# Stepwise mutation of a minibinder against a haloacid dehalogenase

The target is a haloacid dehalogenase from Chloroflexota.

Target sequence: MARFFLFDVDKTLVDSRGAGGRAMNLAFARLFGIEQGFAGIDFSGRTDTAIFRDAVSAHGLDGDFPALMDRFQEAYHSMLPDSLVETQGCVLPGVRELLTGLQAAPGALLGLATGNFREAARLKLEHFGLYEFFLAGGYADDSQDRAELVAIAIERLAEASGGQSSREVYVIGDTPLDTAAAEANGARSVAVATGFFSVDQLMAAGAGLVFPDFSSWQTVLDALLA

Starting binder sequence: NELIEALKNAKDPEEAAKVYKDFNDGKYAPNALSSMSDEDYEEALKILKENLEIAKADPEYAEYIGPLQMFIKEVEEARAQ

The predicted pose of the binder on its target:
């Protein structure tokens, strides 16, 4: 029996302390000459595609959106490594231990389901030494709809694991949006209160398992593998 | 009131958002928000709105825009009751 564990990145695995926002702003300025191009745009819980679309709309940038996004991604990803160094984020408590334990468990397969662009997720996770844990993922490039990118992540992880068709799927994140995406895919939701939502709020959103953080990683591992 | 004092001590949008996280995590008395005076509500909203403007202007604080907006809304709703 395969078990798929699909993780969000920001505020679930790592805290990049605004590296993404910093890099996005620099990229927007470089490409469009607009300083503070993301001023007033809420990033929390949103996909990178949706964030960029709002910025394009806010400044009245005309053009083919896919082409604008391709140029933006190239610039953004070129700025992100230095931004990660500058903001000095961290791996959240217990995360590395939890991932190590899951990776060692028979039939457990790790993937990503994240609002980050694919390359942004790679750059963030390589910076923090976590990328090698994950076999496949679903990203903002795939869809701005979190339920759709989760479905894609499931499919890709199944393919990467040699076509495993029978599995339990867990979606792990810090927002009610992750919980809703899990529900839409018939997956189990695991919520962690390491972002801005409390344990009570995540329970009220319908999460199947809720943890305050992953610092008691052995307890979390035991619950996930039960 | 510990909640208003924590807000007064917040130095930037990150610290102000942390007050909201602590509030949601039950760090403060259950009636901390509902028991504020009108003066405390005015001071809380001033602090939160100032930090929201800082977060809107500085992309390193952009992740705090949402939480600060939610906190402002909760303060306004509590005041209206």
């Amino acid at each position: 029996m395969a078990r798929f564990f699909l993780f969000d990145v920001d505020k679930t695995l790592v805290d990049s302390r605004g590296a993404g926002g910093r890099a996005m702003n620099l990229a927007f300025a470089r490409l469009f000459g607009i300083e503070q191009g993301f001023a007033g745009i809420d990033f929390s819980g949103r996909t990178d595609t949706a964030i960029f679309r709002d910025a394009v709309s806010a400044h009245g940038l005309d053009g083919d959106f896919p082409a604008l996004m391709d140029r933006f991604q190239e610039a953004y990803h070129s700025m992100l490594p230095d931004s990660l160094v500058e903001t000095q984020g961290c791996v959240l408590p217990g995360v590395r231990e939890l991932l190590t334990g899951l990776q060692a468990a028979p039939g457990a397969l790790l993937g990503l389901a994240t609002g980050n662009f694919r390359e942004a997720a790679r750059l963030k996770l390589e910076h923090f030494g976590l990328y090698e844990f994950f076999l496949a993922g679903g990203y903002a490039d795939d869809s701005q709809d979190r339920a759709e990118l989760v479905a894609i992540a499931i499919e890709r992880l199944a393919e990467a694991s040699g076509g495993q068709s029978s599995r339990e799927v867990y979606v792990i994140g810090d927002t009610p949006l992750d919980t809703a995406a899990a529900e839409a895919n018939g997956a189990r939701s695991v919520a962690v209160a390491t972002g801005f939502f409390s344990v009570d709020q995540l329970m009220a959103a319908g999460a199947g398992l809720v943890f305050p953080d992953f610092s008691s990683w052995q307890t979390v591992l035991d619950a996930l593998l039960a | 009131n510990e909640l208003i004092e924590a807000l007064k001590n917040a130095k930037d949008p990150e610290e102000a958002a942390k007050v909201y996280k602590d509030f949601n995590d039950g760090k403060y008395a259950p009636n901390a928000l509902s028991s504020m005076s009108d003066e405390d509500y005015e001071e809380a909203l001033k602090i939160l709105k100032e930090n929201l403007e800082i977060a809107k202007a500085d992309p390193e604080y952009a992740e705090y825009i949402g939480p600060l907006q939610m906190f402002i809304k909760e303060v306004e709703e509590a005041r209206a009751q």

All structures and binding outcomes here are computed predictions, and none has been measured in an assay.

## Step 1

Tyrosine in place of the binder's Glu14, threonine in place of Ala57, methionine in place of Glu63 and tryptophan in place of Tyr64 — predicted call: far worse than the starting design. Originally, Glu14 forms a salt bridge with the target's Arg17, Tyr64 rests on its Phe196, Ala57 grazes its Gln36, and Glu63 lies near its similarly charged Asp15. The variant cannot be placed reliably on the target. Losing the salt bridge may outweigh any relief from repulsion.

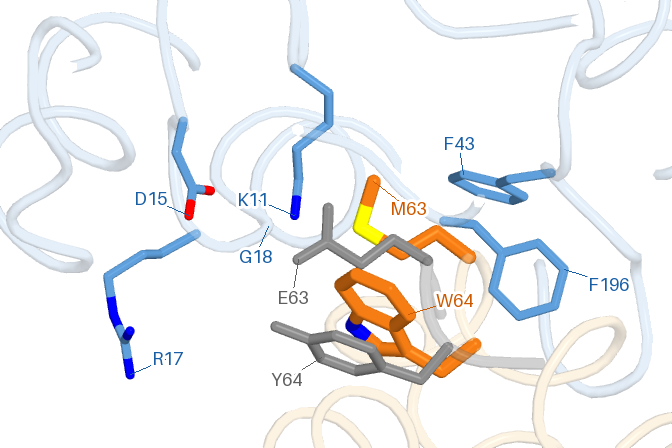
Methionine in place of Glu63 and tryptophan in place of Tyr64, with old side chains gray, new ones orange and target residues, including Asp15 and Phe196, blue. Dashes in these pictures mark polar contacts in a single prediction; the text follows the consensus of the predictions, so the two can differ.

## Step 2

The next variant has lysine in place of Glu60 and leucine in place of Glu63, and its predicted binding is far weaker than that of the running best. Glu60, in a loop, pairs with the target's Arg22, so lysine would exchange attraction for repulsion. This is a plausible cause, although no dependable pose emerges to confirm it.

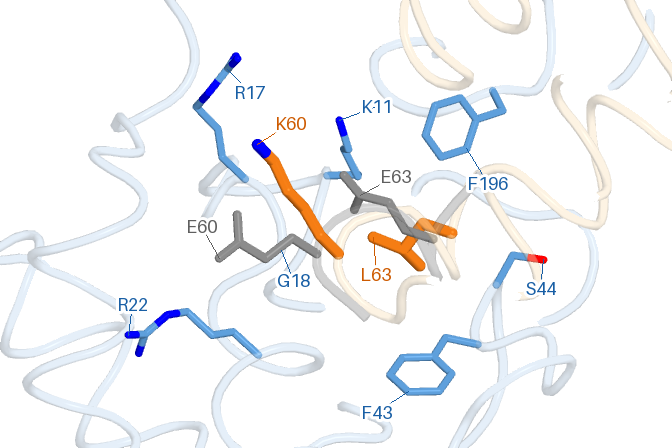
Lysine in place of Glu60 and leucine in place of Glu63, with the target's Arg17, Arg22 and Phe196.

## Step 3

Computationally, the binder carrying aspartate in place of Glu14 and lysine in place of Tyr64 binds much less favorably than the running best. Its position on the target is uncertain. Aspartate keeps the negative charge but may be too short to reach the target's Arg17, while lysine offers no aromatic ring to its Phe196.

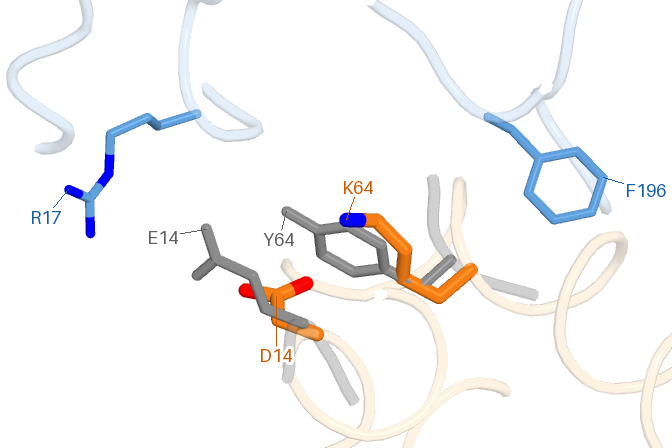
Aspartate in place of Glu14 and lysine in place of Tyr64, with the target's Arg17 and Phe196.

## Step 4

Lysine in place of Ala57, glutamate in place of Pro59, valine in place of Glu63 and tyrosine in place of Met70 — predicted call: far worse. In the running best, Pro59 lies against the target's Gly21 and Asn25, and Met70 against its Phe197. Removing proline may loosen the loop, and tyrosine may fit poorly where flexible methionine sits. Without a trustworthy model of the complex, the causes cannot be separated.

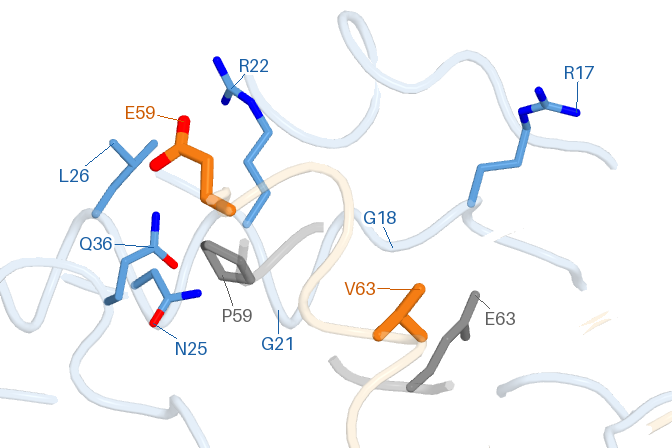
Glutamate in place of Pro59 and valine in place of Glu63, with the target's Gly21, Arg22 and Asn25.

## Step 5

With valine in place of Lys21 and tyrosine in place of Pro67, predicted binding is far weaker than that of the running best. Both original residues touch the target's Phe196, and Lys21 also hydrogen-bonds to the backbone of its Ala193. Valine's side chain cannot make that bond, and tyrosine needs much more room than proline. No convincing binding mode remains.

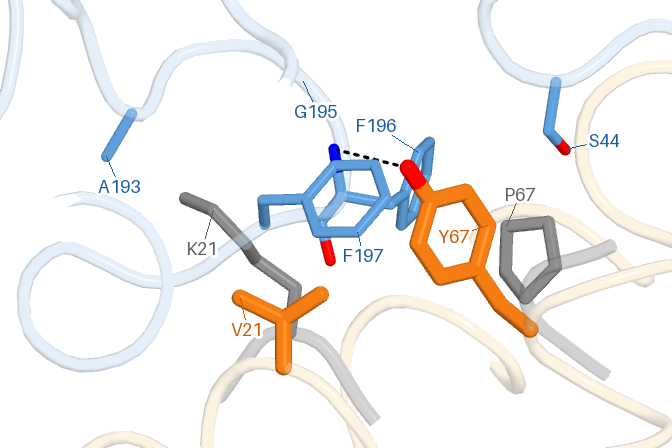
Valine in place of Lys21 and tyrosine in place of Pro67, with the target's Ala193, Phe196 and Phe197.

## Step 6

Computationally, the binder carrying glutamine in place of Ile65 and phenylalanine in place of Pro67 compares unfavorably with the running best. Ile65, in helix 5, covers the target's Gly40, a nonpolar contact for which glutamine may be less suited. The pose is again unresolved, as in the previous attempt with an aromatic ring at position 67.

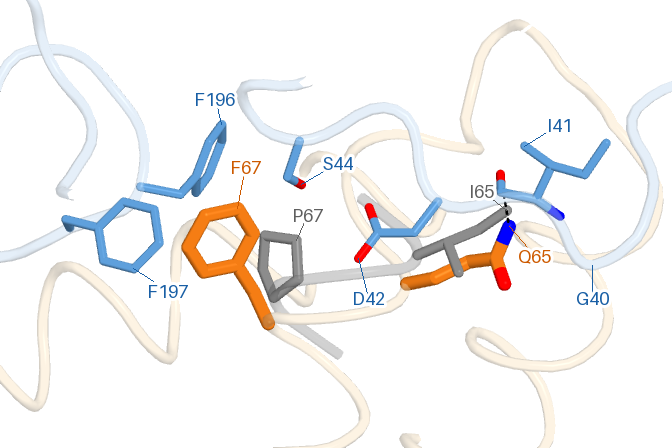
Glutamine in place of Ile65 and phenylalanine in place of Pro67, with the target's Gly40, Asp42 and Phe196.

## Step 7

Tyrosine in place of Ala57 and asparagine in place of Glu60 — predicted call: worse. Neutral asparagine cannot keep the salt bridge to the target's Arg22, and tyrosine adds bulk where alanine only brushes the target's Gln36. Either could matter, but the modelled placement is too uncertain to tell. The starting design remains the running best.

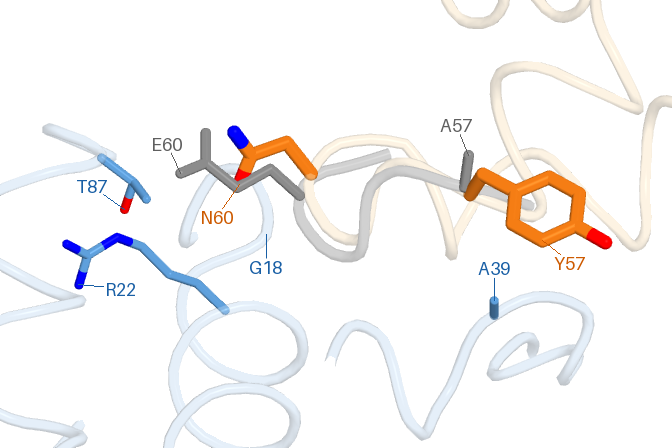
Tyrosine in place of Ala57 and asparagine in place of Glu60, with the target's Arg22 and Ala39.

## Step 8

The variant assessed here has leucine in place of Ala17 and aspartate in place of Glu63, and its predicted binding is far stronger than that of the running best. Both mutations are kept. From helix 2, leucine presses against the target's Phe196, which alanine scarcely reaches. From helix 5, Asp63 meets the same residue and no longer shows the close approach to the target's Asp15. Fuller burial of the ring and reduced repulsion are both plausible explanations.

The binder's Lys21 also gains a hydrogen bond to the backbone of the target's Gly195, while Pro59 reaches the target's Arg22 and Glu60 its Gly18. Glu60 loses its salt bridge, so that pairing is evidently not indispensable.

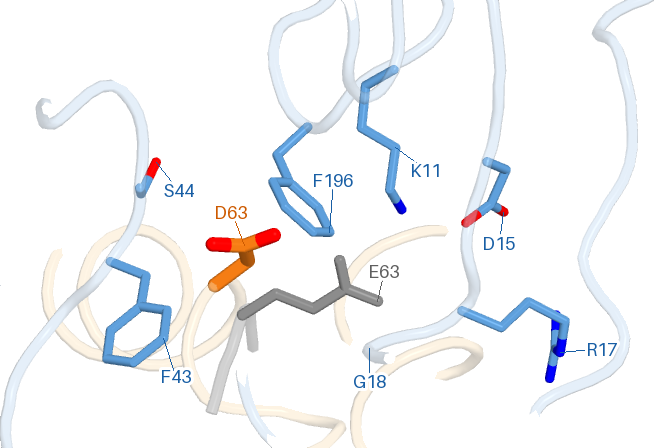
Aspartate in place of Glu63, with the target's Asp15, Phe43 and Phe196.

## Step 9

Computationally, the binder carrying serine in place of Pro59 and tryptophan in place of Asp63 binds much less favorably than the running best. Serine hydrogen-bonds to the backbone of the target's Gly21 but gives up proline's contacts with its Arg22 and Asn25. Tryptophan extends beyond the target's Phe196 to Phe43 and Ser44. These additions may fail to repay the loss of loop rigidity or the cost of accommodating a large ring.

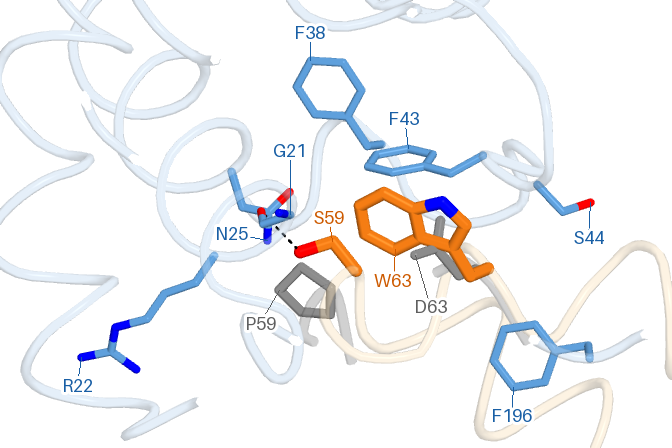
Serine in place of Pro59 and tryptophan in place of Asp63, with the target's Gly21, Phe43 and Phe196.

## Step 10

Glutamate in place of Asp40 and leucine in place of Tyr61 — predicted call: better, and both are carried forward. Neither position, in helix 4 and a loop respectively, has a lasting contact with the target before or after. However, the binder's Glu60 recovers its salt bridge with the target's Arg22. The effect may be indirect, through the shape of the loop or the stability of the helix.

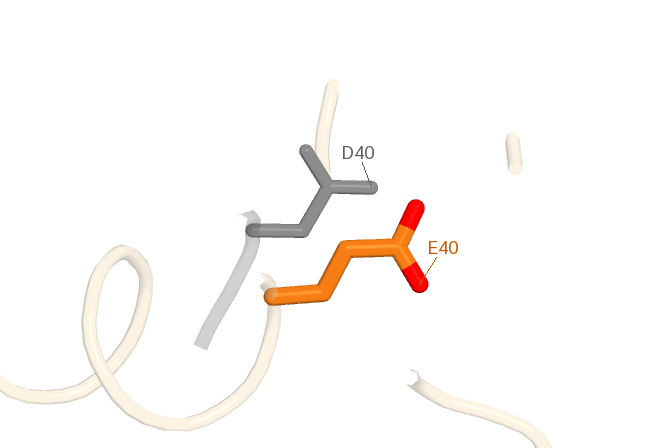
Glutamate in place of Asp40, with no target residue near enough to draw.

## Step 11

For the variant with lysine in place of Pro30 and histidine in place of Arg79, predicted binding is on par with that of the running best. Neither site, in helices 3 and 5, engages the target with either side chain. A hydrogen bond from the binder's Asp25 to the backbone of the target's Asp200 disappears at no apparent cost. The mutations are not retained.

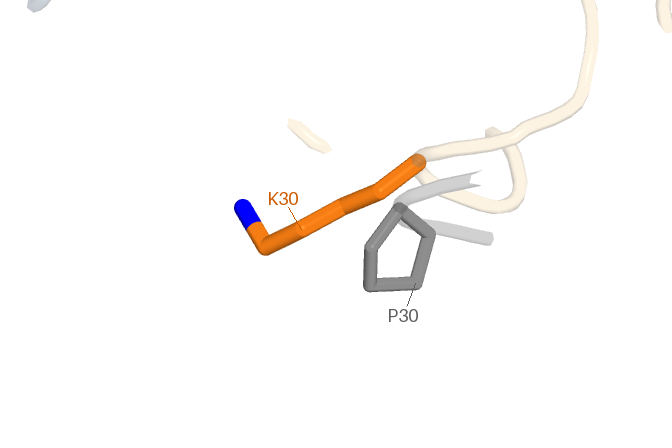
Lysine in place of Pro30, with no target residue near enough to draw.

## Step 12

Computationally, the binder carrying aspartate in place of Lys27, lysine in place of Tyr28, leucine in place of Ala29 and leucine in place of Met70 compares favorably with the running best, and it takes over that role. Only position 70 touches the target steadily, with leucine preserving methionine's nonpolar contact with the target's Phe197.

The loop preceding the other mutations changes its grip. The binder's Asp25 releases the target's Ser198, Val199 and Asp200, while the backbones of the binder's Asn24 and Gly26 form hydrogen bonds to Ser198 and Asp200 respectively. The gain could come from this rearrangement, from Leu70, or from both.

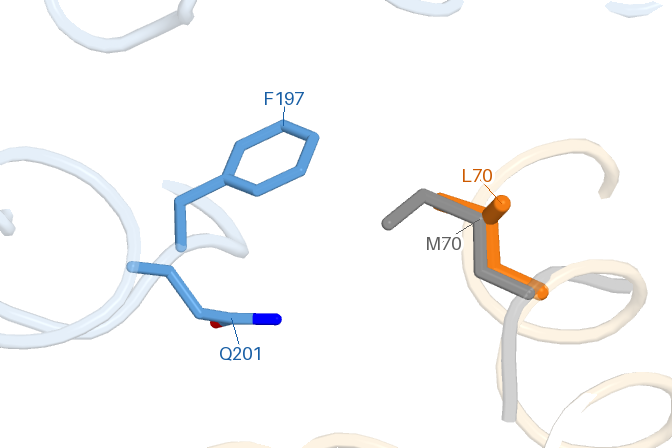
Leucine in place of Met70, with the target's Phe197 and Gln201.

## Step 13

Serine in place of Asn24, glutamine in place of Ala57, serine in place of Pro59 and lysine in place of Pro67 — predicted call: far worse. Ser24 still touches the target's Gln201 but loses the backbone bond to its Ser198, and Gln57 does no more than alanine at its Gln36. Ser59 shifts from the target's Gly21 and Asn25 to Arg22, while Lys67 keeps Phe196 and trades Ser44 for Phe197.

Despite some new contacts elsewhere, the binder's Glu14 loses its salt bridge and Lys56 lets go of the target's Gly40. Such scattered losses suggest that the whole binder sits differently.

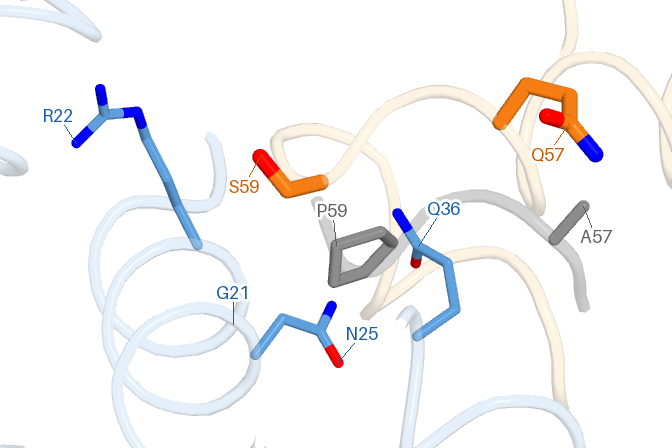
Glutamine in place of Ala57 and serine in place of Pro59, with the target's Gly21, Arg22, Asn25 and Gln36.

## Step 14

With leucine in place of Asn24 and phenylalanine in place of Leu70, predicted binding is far weaker than that of the running best. Leu24 lies against the target's Ser198 and Gln201 but lacks the backbone hydrogen bond. Phe70 leaves the target's Phe197 and only skims Gln201, and the binder's Lys21 also loses Phe197. As with tyrosine in step 4, an aromatic ring may be a poor fit at position 70.

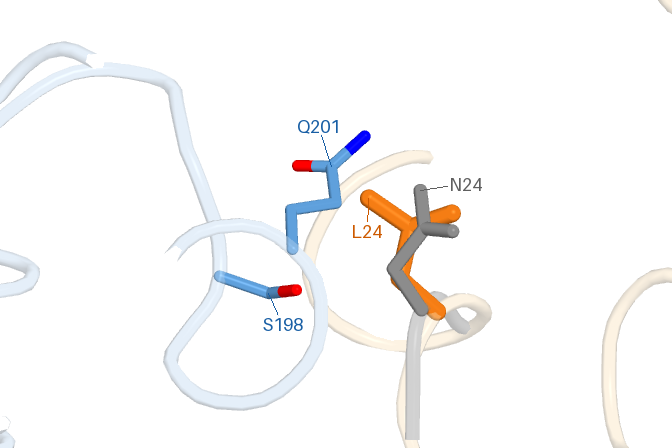
Leucine in place of Asn24, with the target's Ser198 and Gln201.

## Step 15

Computationally, the binder carrying arginine in place of Lys21, serine in place of Asn24, valine in place of Ala62 and glutamate in place of Asp63 binds much less favorably than the running best. It adopts no reliable pose. Although modest, the mutations all affect contact residues. Arginine may not reproduce lysine's bonds to the target's Ala193 and Gly195, and Ser24 may again lose Ser198. Valine could crowd the backbone pairing with the target's Phe43, and glutamate could restore the repulsion from its Asp15.

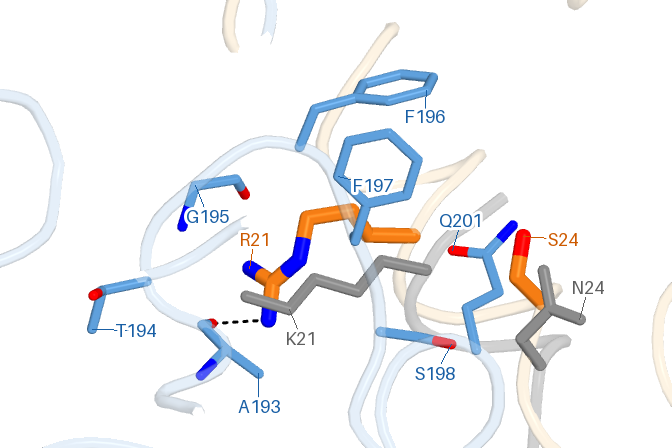
Arginine in place of Lys21 and serine in place of Asn24, with the target's Ala193, Gly195 and Ser198.

## Step 16

Asparagine in place of Pro59 and tryptophan in place of Ala62 — predicted call: worse. Asn59 keeps the target's Gly21 and Asn25 and adds Arg22. Trp62 spreads across the target's Gly21, Asn25, Gln36, Phe38, Ala39 and Phe43, but alanine's backbone hydrogen bond with Phe43 is gone. The binder's Lys56 likewise loses its backbone bond with the target's Gly40, and Glu60 shifts its packing from the target's Gly18 and Arg22 to Thr87. The large ring may wedge the two backbones apart.

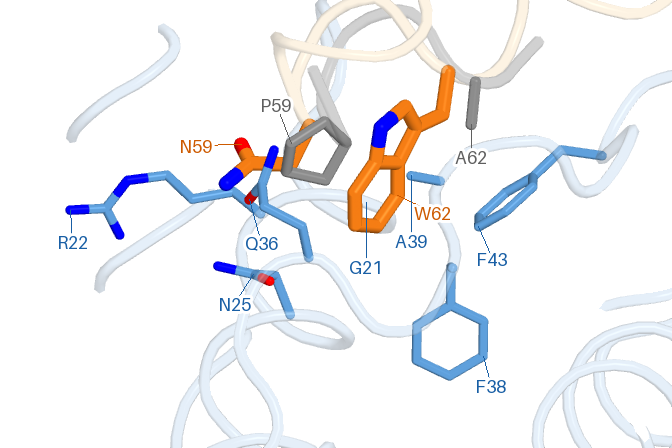
Asparagine in place of Pro59 and tryptophan in place of Ala62, with the target's Gly21, Asn25, Phe38 and Phe43.

## The resulting design and what the target favors

The best design overall combines the mutations of steps 8, 10 and 12. It has a confidently modelled interface and is predicted to bind far better than the starting design.

Final binder sequence: NELIEALKNAKDPEEALKVYKDFNDGDKLPNALSSMSDEEYEEALKILKENLEIAKADPELADYIGPLQLFIKEVEEARAQ

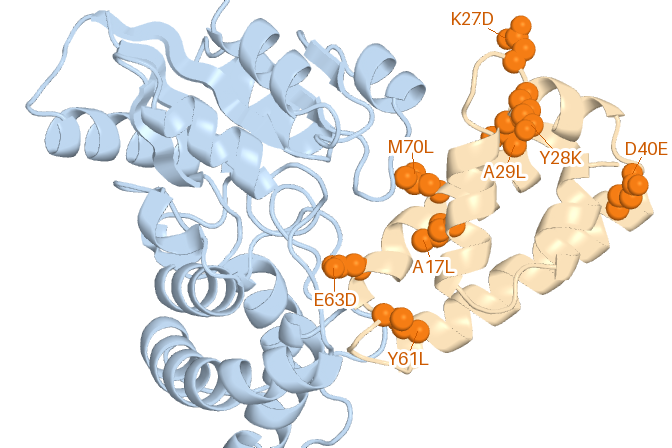
The whole final complex, with the target pale blue, the binder pale orange and side chains that differ from the start as orange spheres.

Because every step combines mutations, preferences at single positions remain inferences. The predictions favor close packing around the target's Phe196 and Phe197. The binder supplies this through leucines at 17 and 70, aromatic Tyr64, compact Pro67 and the short acid Asp63. Along the same target loop, they favor Lys21 for bonding to the backbone of Ala193 and Gly195, and a binder loop whose Asn24 and Gly26 offer backbone bonds to Ser198 and Asp200.

The target's stretch from Gly40 to Phe43 appears to want a close approach, with backbone bonds from the binder's Lys56, Ala62 and Gly66 and nonpolar cover from Ile65. The binder's Pro59 suits the target's Gly21 and Asn25, and glutamates at binder positions 14 and 60 complement the target's Arg17 and Arg22.

The predictions argue against replacing Pro59 or Pro67, enlarging Ala57 or Ala62, putting aromatic rings at 63 or 70, and bringing a long acidic side chain near the target's Asp15. Overall, they favor modest side chains that preserve backbone hydrogen bonds over bulky ones that merely touch more of the target.